Designing a minibinder against subunit 7 of BLOC-1

The target is biogenesis of lysosome-related organelles complex 1 subunit 7, from Bergeyella porcorum.
Target sequence: MSSGFMATTTTQSPALSNKFKNKTTEVFYASELLSQISTFPKFQNSDLNQEVSLLKNNISEYVYAVQNHNLIRQEEYLYRIEKSYKKIQSIRKTLSPKDDEIINRHLVRIKSNLYQLQSIKRDSLK
Starting binder sequence: SPATPEERRELKKEHERELLKAFRKELSKYLTEEEMEELAQAAVKEFMDKLPKASPKDLKSRFPFFAMLLTKAYKQALEQ

Here is the predicted structure of the unmutated complex.
């Protein structure tokens, strides 16, 4: 640092960033799930809000199970997430078109991040 | 009584700053300033590359979750 010239710093340490690349990608999708549940809207349907609350808790527990490398808890909470999705899809049939569009947008984003996170976990086992 | 929405937002911003400070402080114990900067730049680049259409407001609101989990992951890896 004494010369004040650091032109090669960001390109000279690719091995360190590569060492953490898979973990960084895994953390990205896990953190997106936490962000999505934190911004999930509330609706006028109390049954729906109750199921959304359970979904949010199960997603949070799944993320921490992934972070802690707990495969048994990962499987448990994925099963609970799937049950919550099926229940919510049934309740959606009673919603206004506007509310249905809103909740679908959030559910699709969550499912996409869950899929990506699961795909990384499968690849890391190889 | 529960905090107002504004009080929750300010607490979240304070927590975000604390996590970022803790992230840099922990890494500085094991890394040179250059290595720490490279990891931080790589992490921010990875985050932004995966969200190419996100607004600056979206990035600011979502990054604290990423920084929090990544800090924990780096600490776990460095302690092994």
């Amino acid at each position: 640092m004494s010369s004040g010239f650091m032109a090669t710093t960001t390109t000279q340490s690719p091995a360190l960033s590569n060492k953490f690349k898979n973990k960084t990608t895994e953390v990205f999708y896990a953190s997106e799930l936490l962000s999505q549940i934190s911004t999930f809207p509330k609706f006028q349907n109390s049954d729906l809000n109750q199921e959304v609350s359970l979904l949010k808790n199960n997603i949070s527990e799944y993320v921490y199970a992934v972070q802690n490398h707990n495969l048994i808890r990962q499987e448990e909470y994925l099963y609970r997430i799937e049950k919550s999705y099926k229940k919510i899809q049934s309740i959606r049939k009673t919603l206004s078109p506007k509310d249905d569009e809103i909740i679908n947008r959030h559910l699709v984003r969550i499912k996409s991040n869950l899929y990506q996170l699961q795909s990384i976990k499968r690849d890391s086992l190889k | 009584s529960p905090a107002t929405p504004e009080e929750r937002r300010e607490l979240k911003k304070e927590h975000e700053r604390e996590l970022l400070k803790a992230f840099r402080k922990e890494l500085s114990k094991y890394l040179t300033e250059e290595e720490m900067e490279e990891l931080a730049q790589a992490a921010v680049k990875e985050f932004m590359d995966k969200l190419p259409k996100a607004s600056p407001k979206d990035l600011k609101s979502r990054f604290p979750f990423f920084a929090m989990l990544l800090t924990k992951a780096y600490k776990q890896a460095l302690e092994q």
The structures and binding outcomes described here are all computed estimates, and only experiments could confirm them.

Each trial alters the current lead, the best design so far, which at first is the starting design. What happens with A to F at position 77, near the end of the binder's helix 3? The substitution is predicted to be tolerated, ranking about level, so the lead stays as it is. A77 touches the target's F20; F77 reaches both F20 and K19. Elsewhere, the binder's E38 loses its hydrogen bond to the target's S17. The added aromatic contact may simply be offset by such losses.

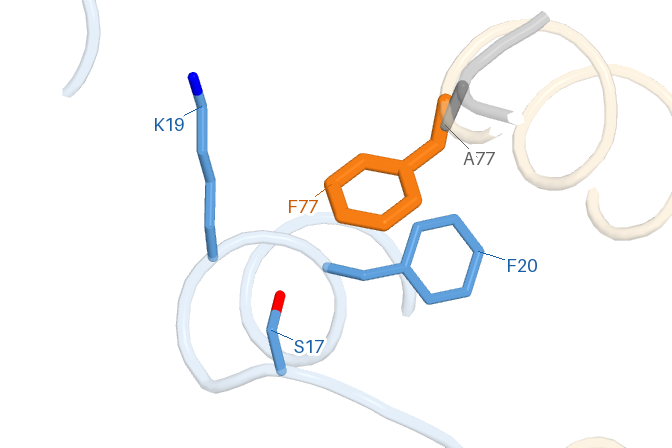
Close-up of A77F, with the old side chain in gray, the new one in orange and the target's S17, K19 and F20 in blue. The close-ups each come from a single predicted structure, whose polar contacts are dashed; the text follows the consensus of the predictions, so the two can differ.

Suppose two substitutions go in together: E to D at position 34 in helix 2, and Y to F at position 74 in helix 3. How does the pair fare? It ranks worse, and the lead is kept. Residue 34 has no steady target contact in either form. Residue 74 rests against the target's F20 both before and after, but F74 lacks tyrosine's polar hydroxyl. That loss may matter, though the pairing leaves the cause open. Binder residues E35 and A77 also lose their contacts with L16 and F20.

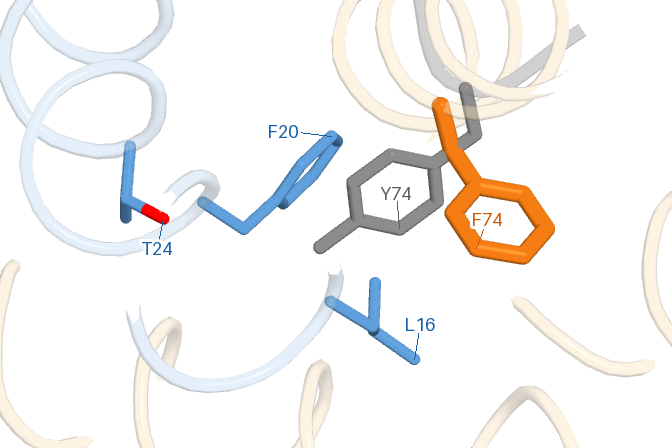
Close-up of Y74F, with the target's L16, F20 and T24.

R62, at the start of helix 3, forms a salt bridge with the target's E32. What if it goes from R to Y at position 62? This is computed to be strongly unfavorable, and the lead is unchanged. Y62 lies against the target's F28, S31 and E32, so it touches more residues than a salt bridge to one. But tyrosine is uncharged and cannot pair with the acid of E32, which probably accounts for much of the drop. The binder also shifts on the target, and E38 loses its hydrogen bond to S17.

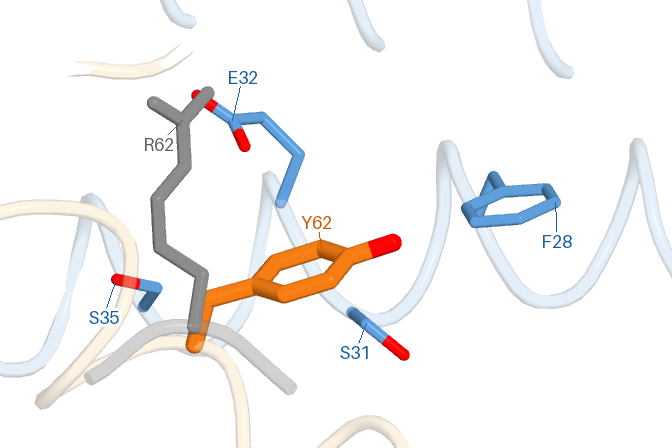
Close-up of R62Y, with the target's F28, S31, E32 and S35.

In helix 2, the binder's L39 touches the target's L16, S17 and F20. Does a larger ring help, with L to F at position 39? No: the variant scores below the lead, which remains in place. F39 keeps only F20. The binder's A42 picks up F20, but E38 and E46 lose their hydrogen bonds to S17 and T25. A plausible reading is that the bulkier ring fits less well among these target residues than leucine does.

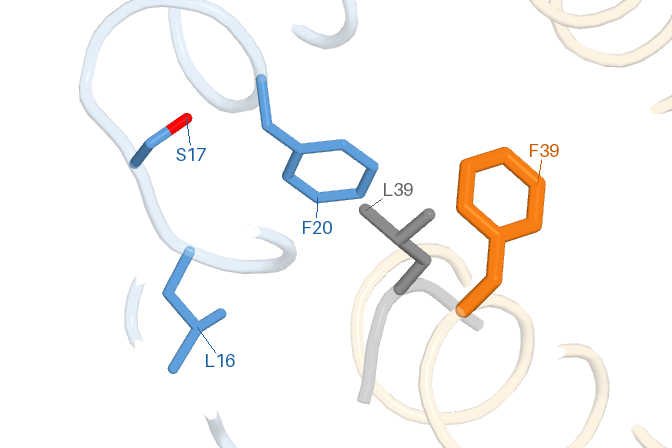
Close-up of L39F, with the target's L16, S17 and F20.

F66 in helix 3 sits against the target's T24, V27 and F28. Could a smaller greasy side chain do the same job, with F to L at position 66? The prediction is heavily damaging, and the lead is retained. The model no longer places the variant on the target with any confidence, so there are no new contacts to compare. Leucine is still hydrophobic, so the likely loss is the size and aromatic character of phenylalanine.

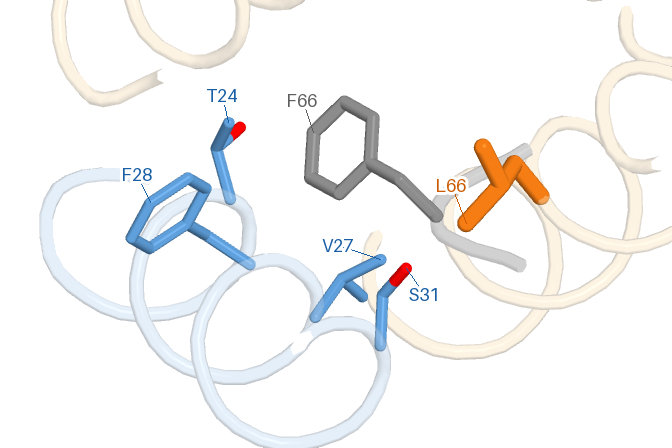
Close-up of F66L, with the target's T24, V27, F28 and S31.

Now a position away from the target: L to A at position 27, in helix 1. Does it matter? It is predicted to be advantageous, and the L27A design becomes the current lead. Neither L27 nor A27 has a steady target contact. The binder's L70 gains F20, while E35 loses L16 and E38 and E46 lose their hydrogen bonds to S17 and T25. On balance these contacts do not explain the improvement.

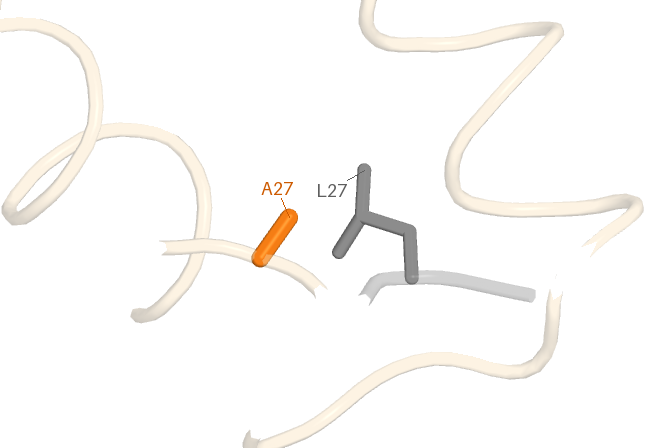
Close-up of L27A, with the old binder laid onto the new pose; no target residue is close enough to be drawn.

Take two more substitutions at once: A to V at position 42 in helix 2, and A to Q at position 77 in helix 3. Where does the double variant land? It ranks better, and both changes are carried into the new lead. Residue 42 only grazes the target's L16, as alanine or as valine. In the previous lead A77 has no steady contact, whereas Q77 rests on F20. The longer side chain may contribute through that contact, but the two changes were not separated.

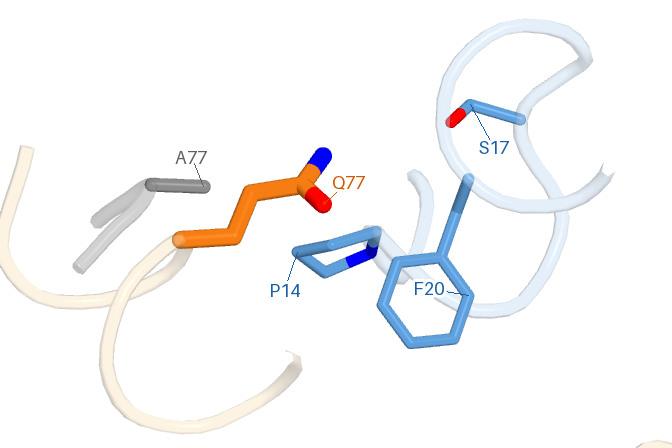
Close-up of A77Q, with the target's P14, S17 and F20.

One turn earlier in helix 3, the binder's A73 touches the target's K23. What does A to L at position 73 do? It is tolerated, with a score about equal to the lead's, and is not adopted. L73 keeps K23 and adds F20, and the binder's K50 gains a hydrogen bond to T25. Against that, L70 loses its contact with T24. The extra hydrophobic surface seems to bring no net benefit.

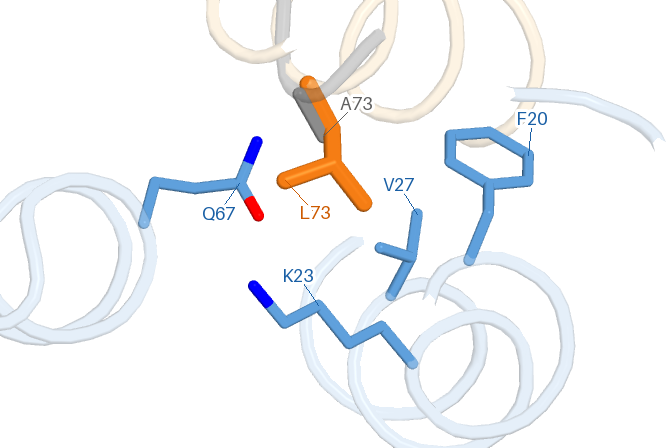
Close-up of A73L, with the target's F20, K23, V27 and Q67.

L69, in helix 3, lies against the target's A30, S31, L34 and Q67, and its backbone also hydrogen-bonds to Q67. Can a polar residue stand in, with L to N at position 69? The result is far worse, and the lead holds. N69 gains a hydrogen bond to S31 but gives up the leucine's packing and the backbone bond, and the binder shifts. One polar contact probably cannot repay the loss of a hydrophobic side chain here.

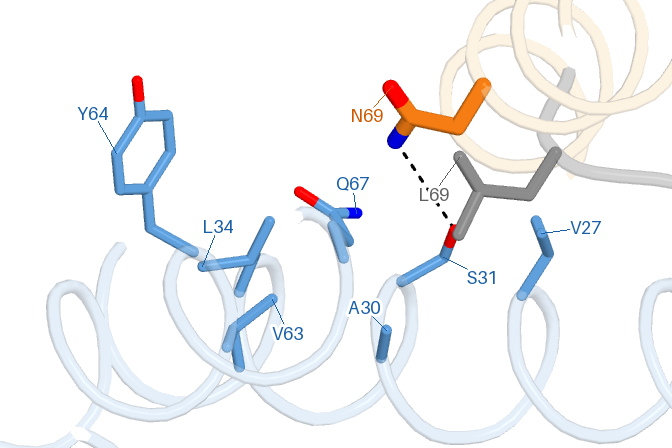
Close-up of L69N, with the target's V27, A30, S31, L34, V63, Y64 and Q67.

Next come K to N at position 50, near the end of helix 2, and R to K at position 62. Is the pair acceptable? It scores below the lead and is set aside. K62 still makes the salt bridge to the target's E32, as its positive charge would suggest. N50 keeps F28 but loses T25, and the binder's E46 loses T24. The shorter, uncharged N50 is one possible cause, but the trial cannot clear K62.

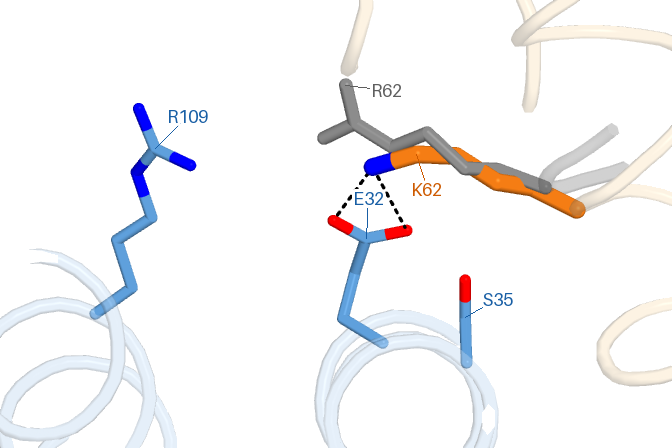
Close-up of R62K, with the target's E32, S35 and R109.

The binder's L70, in helix 3, touches the target's F20, T24 and V27. Does branching matter, with L to I at position 70? It makes little difference: the variant ranks about the same and the lead stays. I70 keeps all three contacts, as might be expected of a side chain of similar size and greasiness. K50 gains a hydrogen bond to T25, and the side chain of Q76 gains one to the backbone of Q67, without a visible benefit in rank.

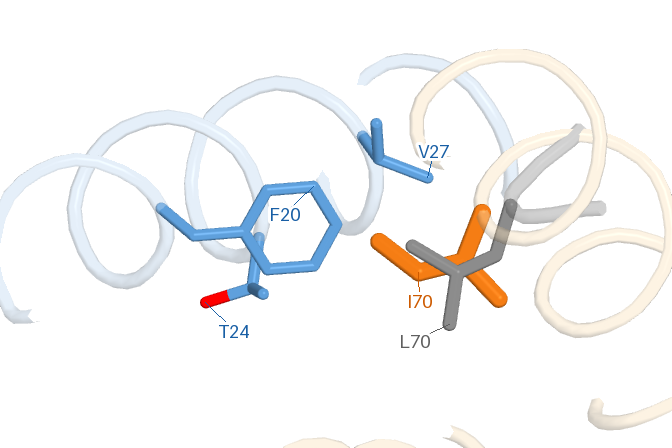
Close-up of L70I, with the target's F20, T24 and V27.

What about M to L at position 36, in helix 2? This substitution is computed to be neutral, so nothing is carried forward. Neither M36 nor L36 has a steady contact with the target, and no other contact changes. One hydrophobic side chain replaces another away from the interface, which fits the flat outcome.

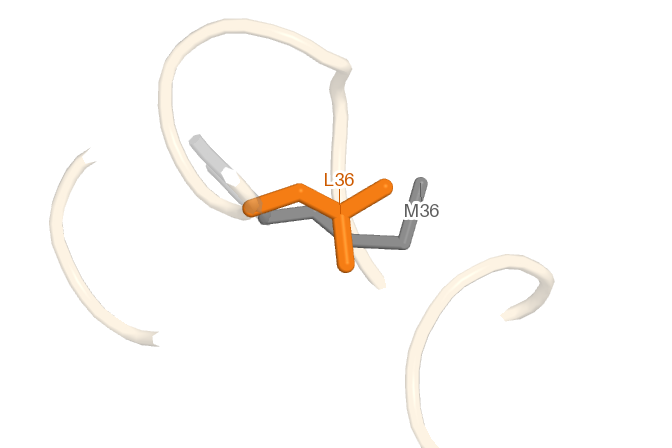
Close-up of M36L; no target residue is close enough to be drawn.

In the lead, the binder's E38 hydrogen-bonds to the target's S13, and F66 rests on V27, F28 and S31. What follows from E to R at position 38 together with F to I at position 66? The pair is predicted to be severely damaging, and the lead survives. No reliable placement on the target remains for either new residue. I66, like the earlier L66, is hydrophobic but lacks an aromatic ring, so it is a reasonable suspect; this trial alone cannot exclude R38.

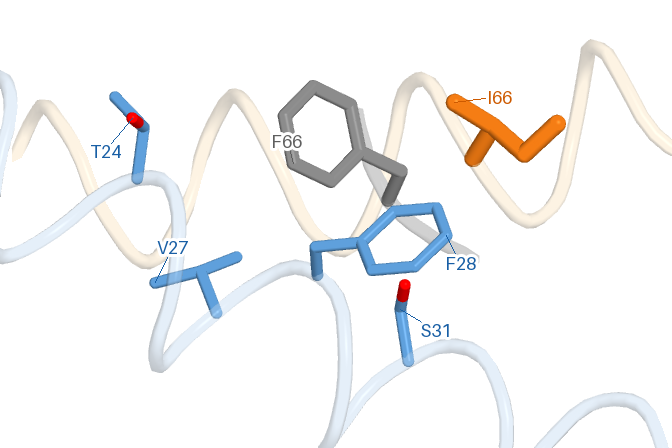
Close-up of F66I, with the variant laid onto the earlier design's pose and the target's T24, V27, F28 and S31.

Two charged residues without steady target contacts are changed next: E to D at position 33 in helix 2, and K to A at position 57 in helix 3. Is there an effect? Almost none; the design ranks level with the lead and is not adopted. Both positions remain off the target. K50 gains a hydrogen bond to T25 while F65 loses S38, small changes that may cancel.

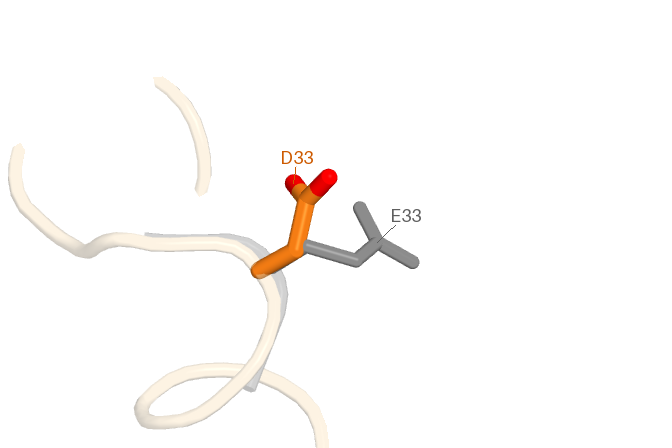
Close-up of E33D, with the old binder laid onto the new pose; no target residue is close enough to be drawn.

Consider L to Y at position 39 with L to K at position 69. Can these two leucines be replaced together? The computed answer is a large drop, and the lead remains. Y39 touches the target's L16 and F20, one more residue than L39 does in this lead. K69 only grazes V27 and L34, losing leucine's packing and the backbone bond to Q67, and the binder shifts. Putting a charge where a greasy side chain sat is the likelier problem, in line with N69, though Y39 may add to it.

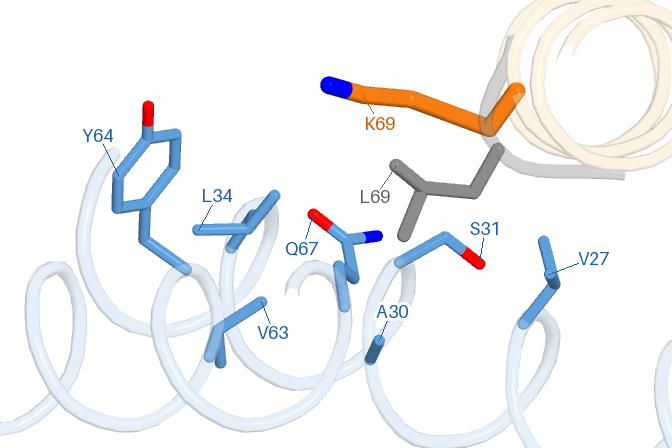
Close-up of L69K, with the target's V27, A30, S31, L34, V63, Y64 and Q67.

How do F to H at position 66 and L to N at position 70 fare as a pair? Far worse than the lead, which is kept. Neither H66 nor N70 has a confident placement on the target. Both are more polar than the residues they replace, which lie against F20, V27 and F28 among others. That probably weakens the greasy contact, but the share owed to each is unknown.

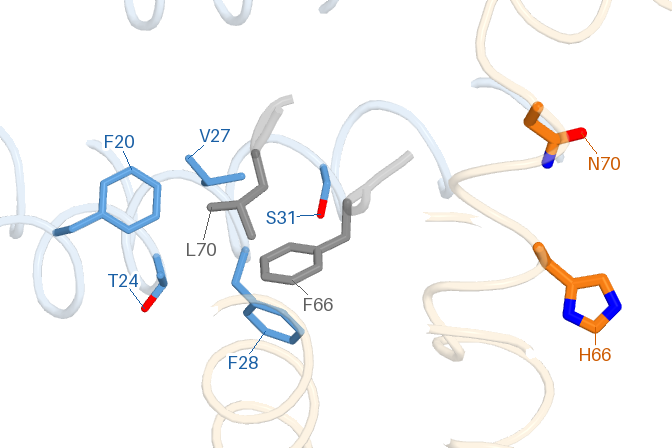
Close-up of F66H and L70N, with the variant laid onto the earlier design's pose and the target's F20, T24, V27, F28 and S31.

E to R at position 38 returns, now with F to N at position 65 in helix 3. Does this pair hold up? It is tolerated, ranking about the same, and the lead does not change. R38 loses the bond to the target's S13 and only brushes A15 and L16. F65 covers S31, L34, S35 and S38; N65 keeps S31 and L34 and hydrogen-bonds to S35. A polar side chain plausibly suits this serine-rich patch. Since R38 is acceptable here, I66 looks the more likely culprit in the earlier pair.

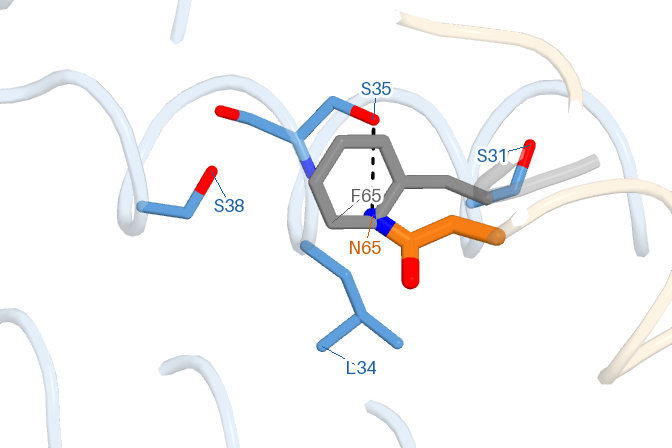
Close-up of F65N, with the target's S31, L34, S35 and S38.

What if the binder gains contacts at two places, through L to F at position 51, in the loop after helix 2, and Q to R at position 76 in helix 3? The pair ranks worse, and the lead stands. F51 keeps the target's F28 and adds E32. R76 hydrogen-bonds to N68 and to the backbone of Q67, where Q76 only grazed this region. The contacts alone would suggest a gain, so they do not explain the result.

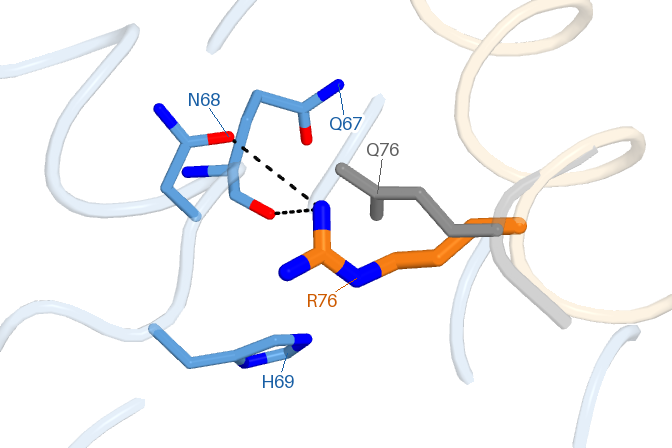
Close-up of Q76R, with the target's Q67, N68 and H69.

Finally, does A to S at position 43, in helix 2, change anything? It ranks about level, and the lead is left as it was. Neither A43 nor S43 has a steady contact with the target, and no other contact changes. A small side chain replaces another small one away from the interface, consistent with the neutral result.

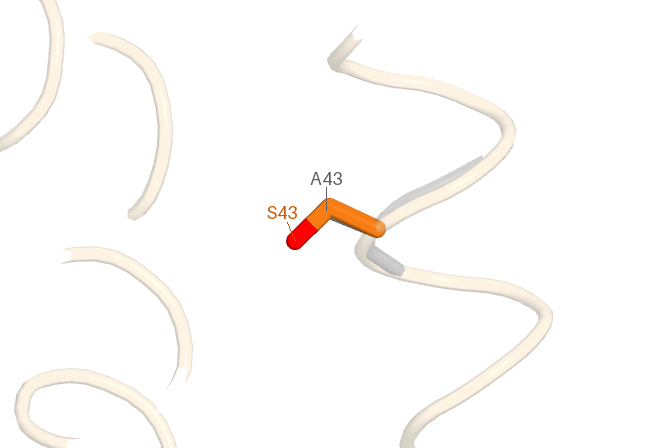
Close-up of A43S; no target residue is close enough to be drawn.

The best design overall is therefore the starting binder with L27A, A42V and A77Q, and it is predicted to rank better than the start.
Final binder sequence: SPATPEERRELKKEHERELLKAFRKEASKYLTEEEMEELAQVAVKEFMDKLPKASPKDLKSRFPFFAMLLTKAYKQQLEQ

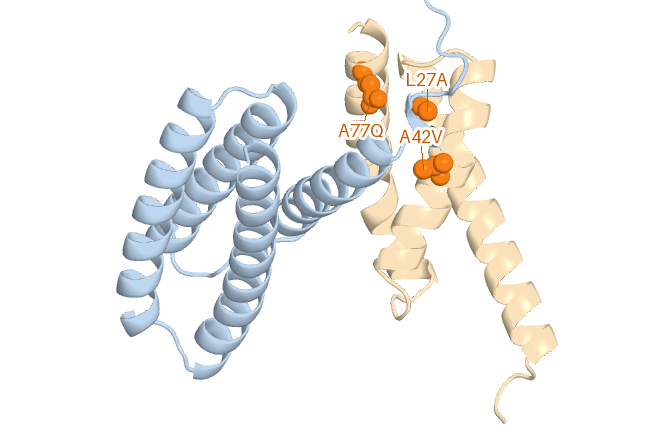
The whole final complex, with the target in pale blue, the binder in pale orange and the side chains that differ from the start as orange spheres.

What does this target want from a binder? The predictions favor a greasy strip along helix 3, facing the target's F20, V27, F28 and L34. Position 66 calls for phenylalanine: leucine alone is far worse, and isoleucine and histidine fail in pairs. Position 69 calls for leucine, since asparagine alone is far worse and lysine fails in a pair. Position 70 accepts leucine or isoleucine; asparagine there was tried only beside H66, so its own effect is unknown.

Around that strip, position 62 should carry a positive charge for the target's E32. Arginine is the safe choice, tyrosine is far worse, and lysine keeps the salt bridge but was tried only in a pair that ranks worse. Position 39 favors leucine over phenylalanine, with tyrosine unresolved. Keeping Y74, K50, L51 and Q76 is prudent, though their substitutions were tested only in pairs.

Other places are more forgiving. Position 65 takes phenylalanine or asparagine, and position 38 glutamate or arginine, the alternatives having been tested together. Position 73 takes alanine or leucine. At position 77, phenylalanine is neutral in the starting design, and glutamine arrives in a pair that ranks better. Away from the target, changes at 33, 36, 43 and 57 matter little, yet L27A helps, so distant positions deserve testing too. Above all, avoid polar or charged side chains at 69 and any loss of the aromatic ring at 66, and do not assume that more contacts mean a better predicted binder.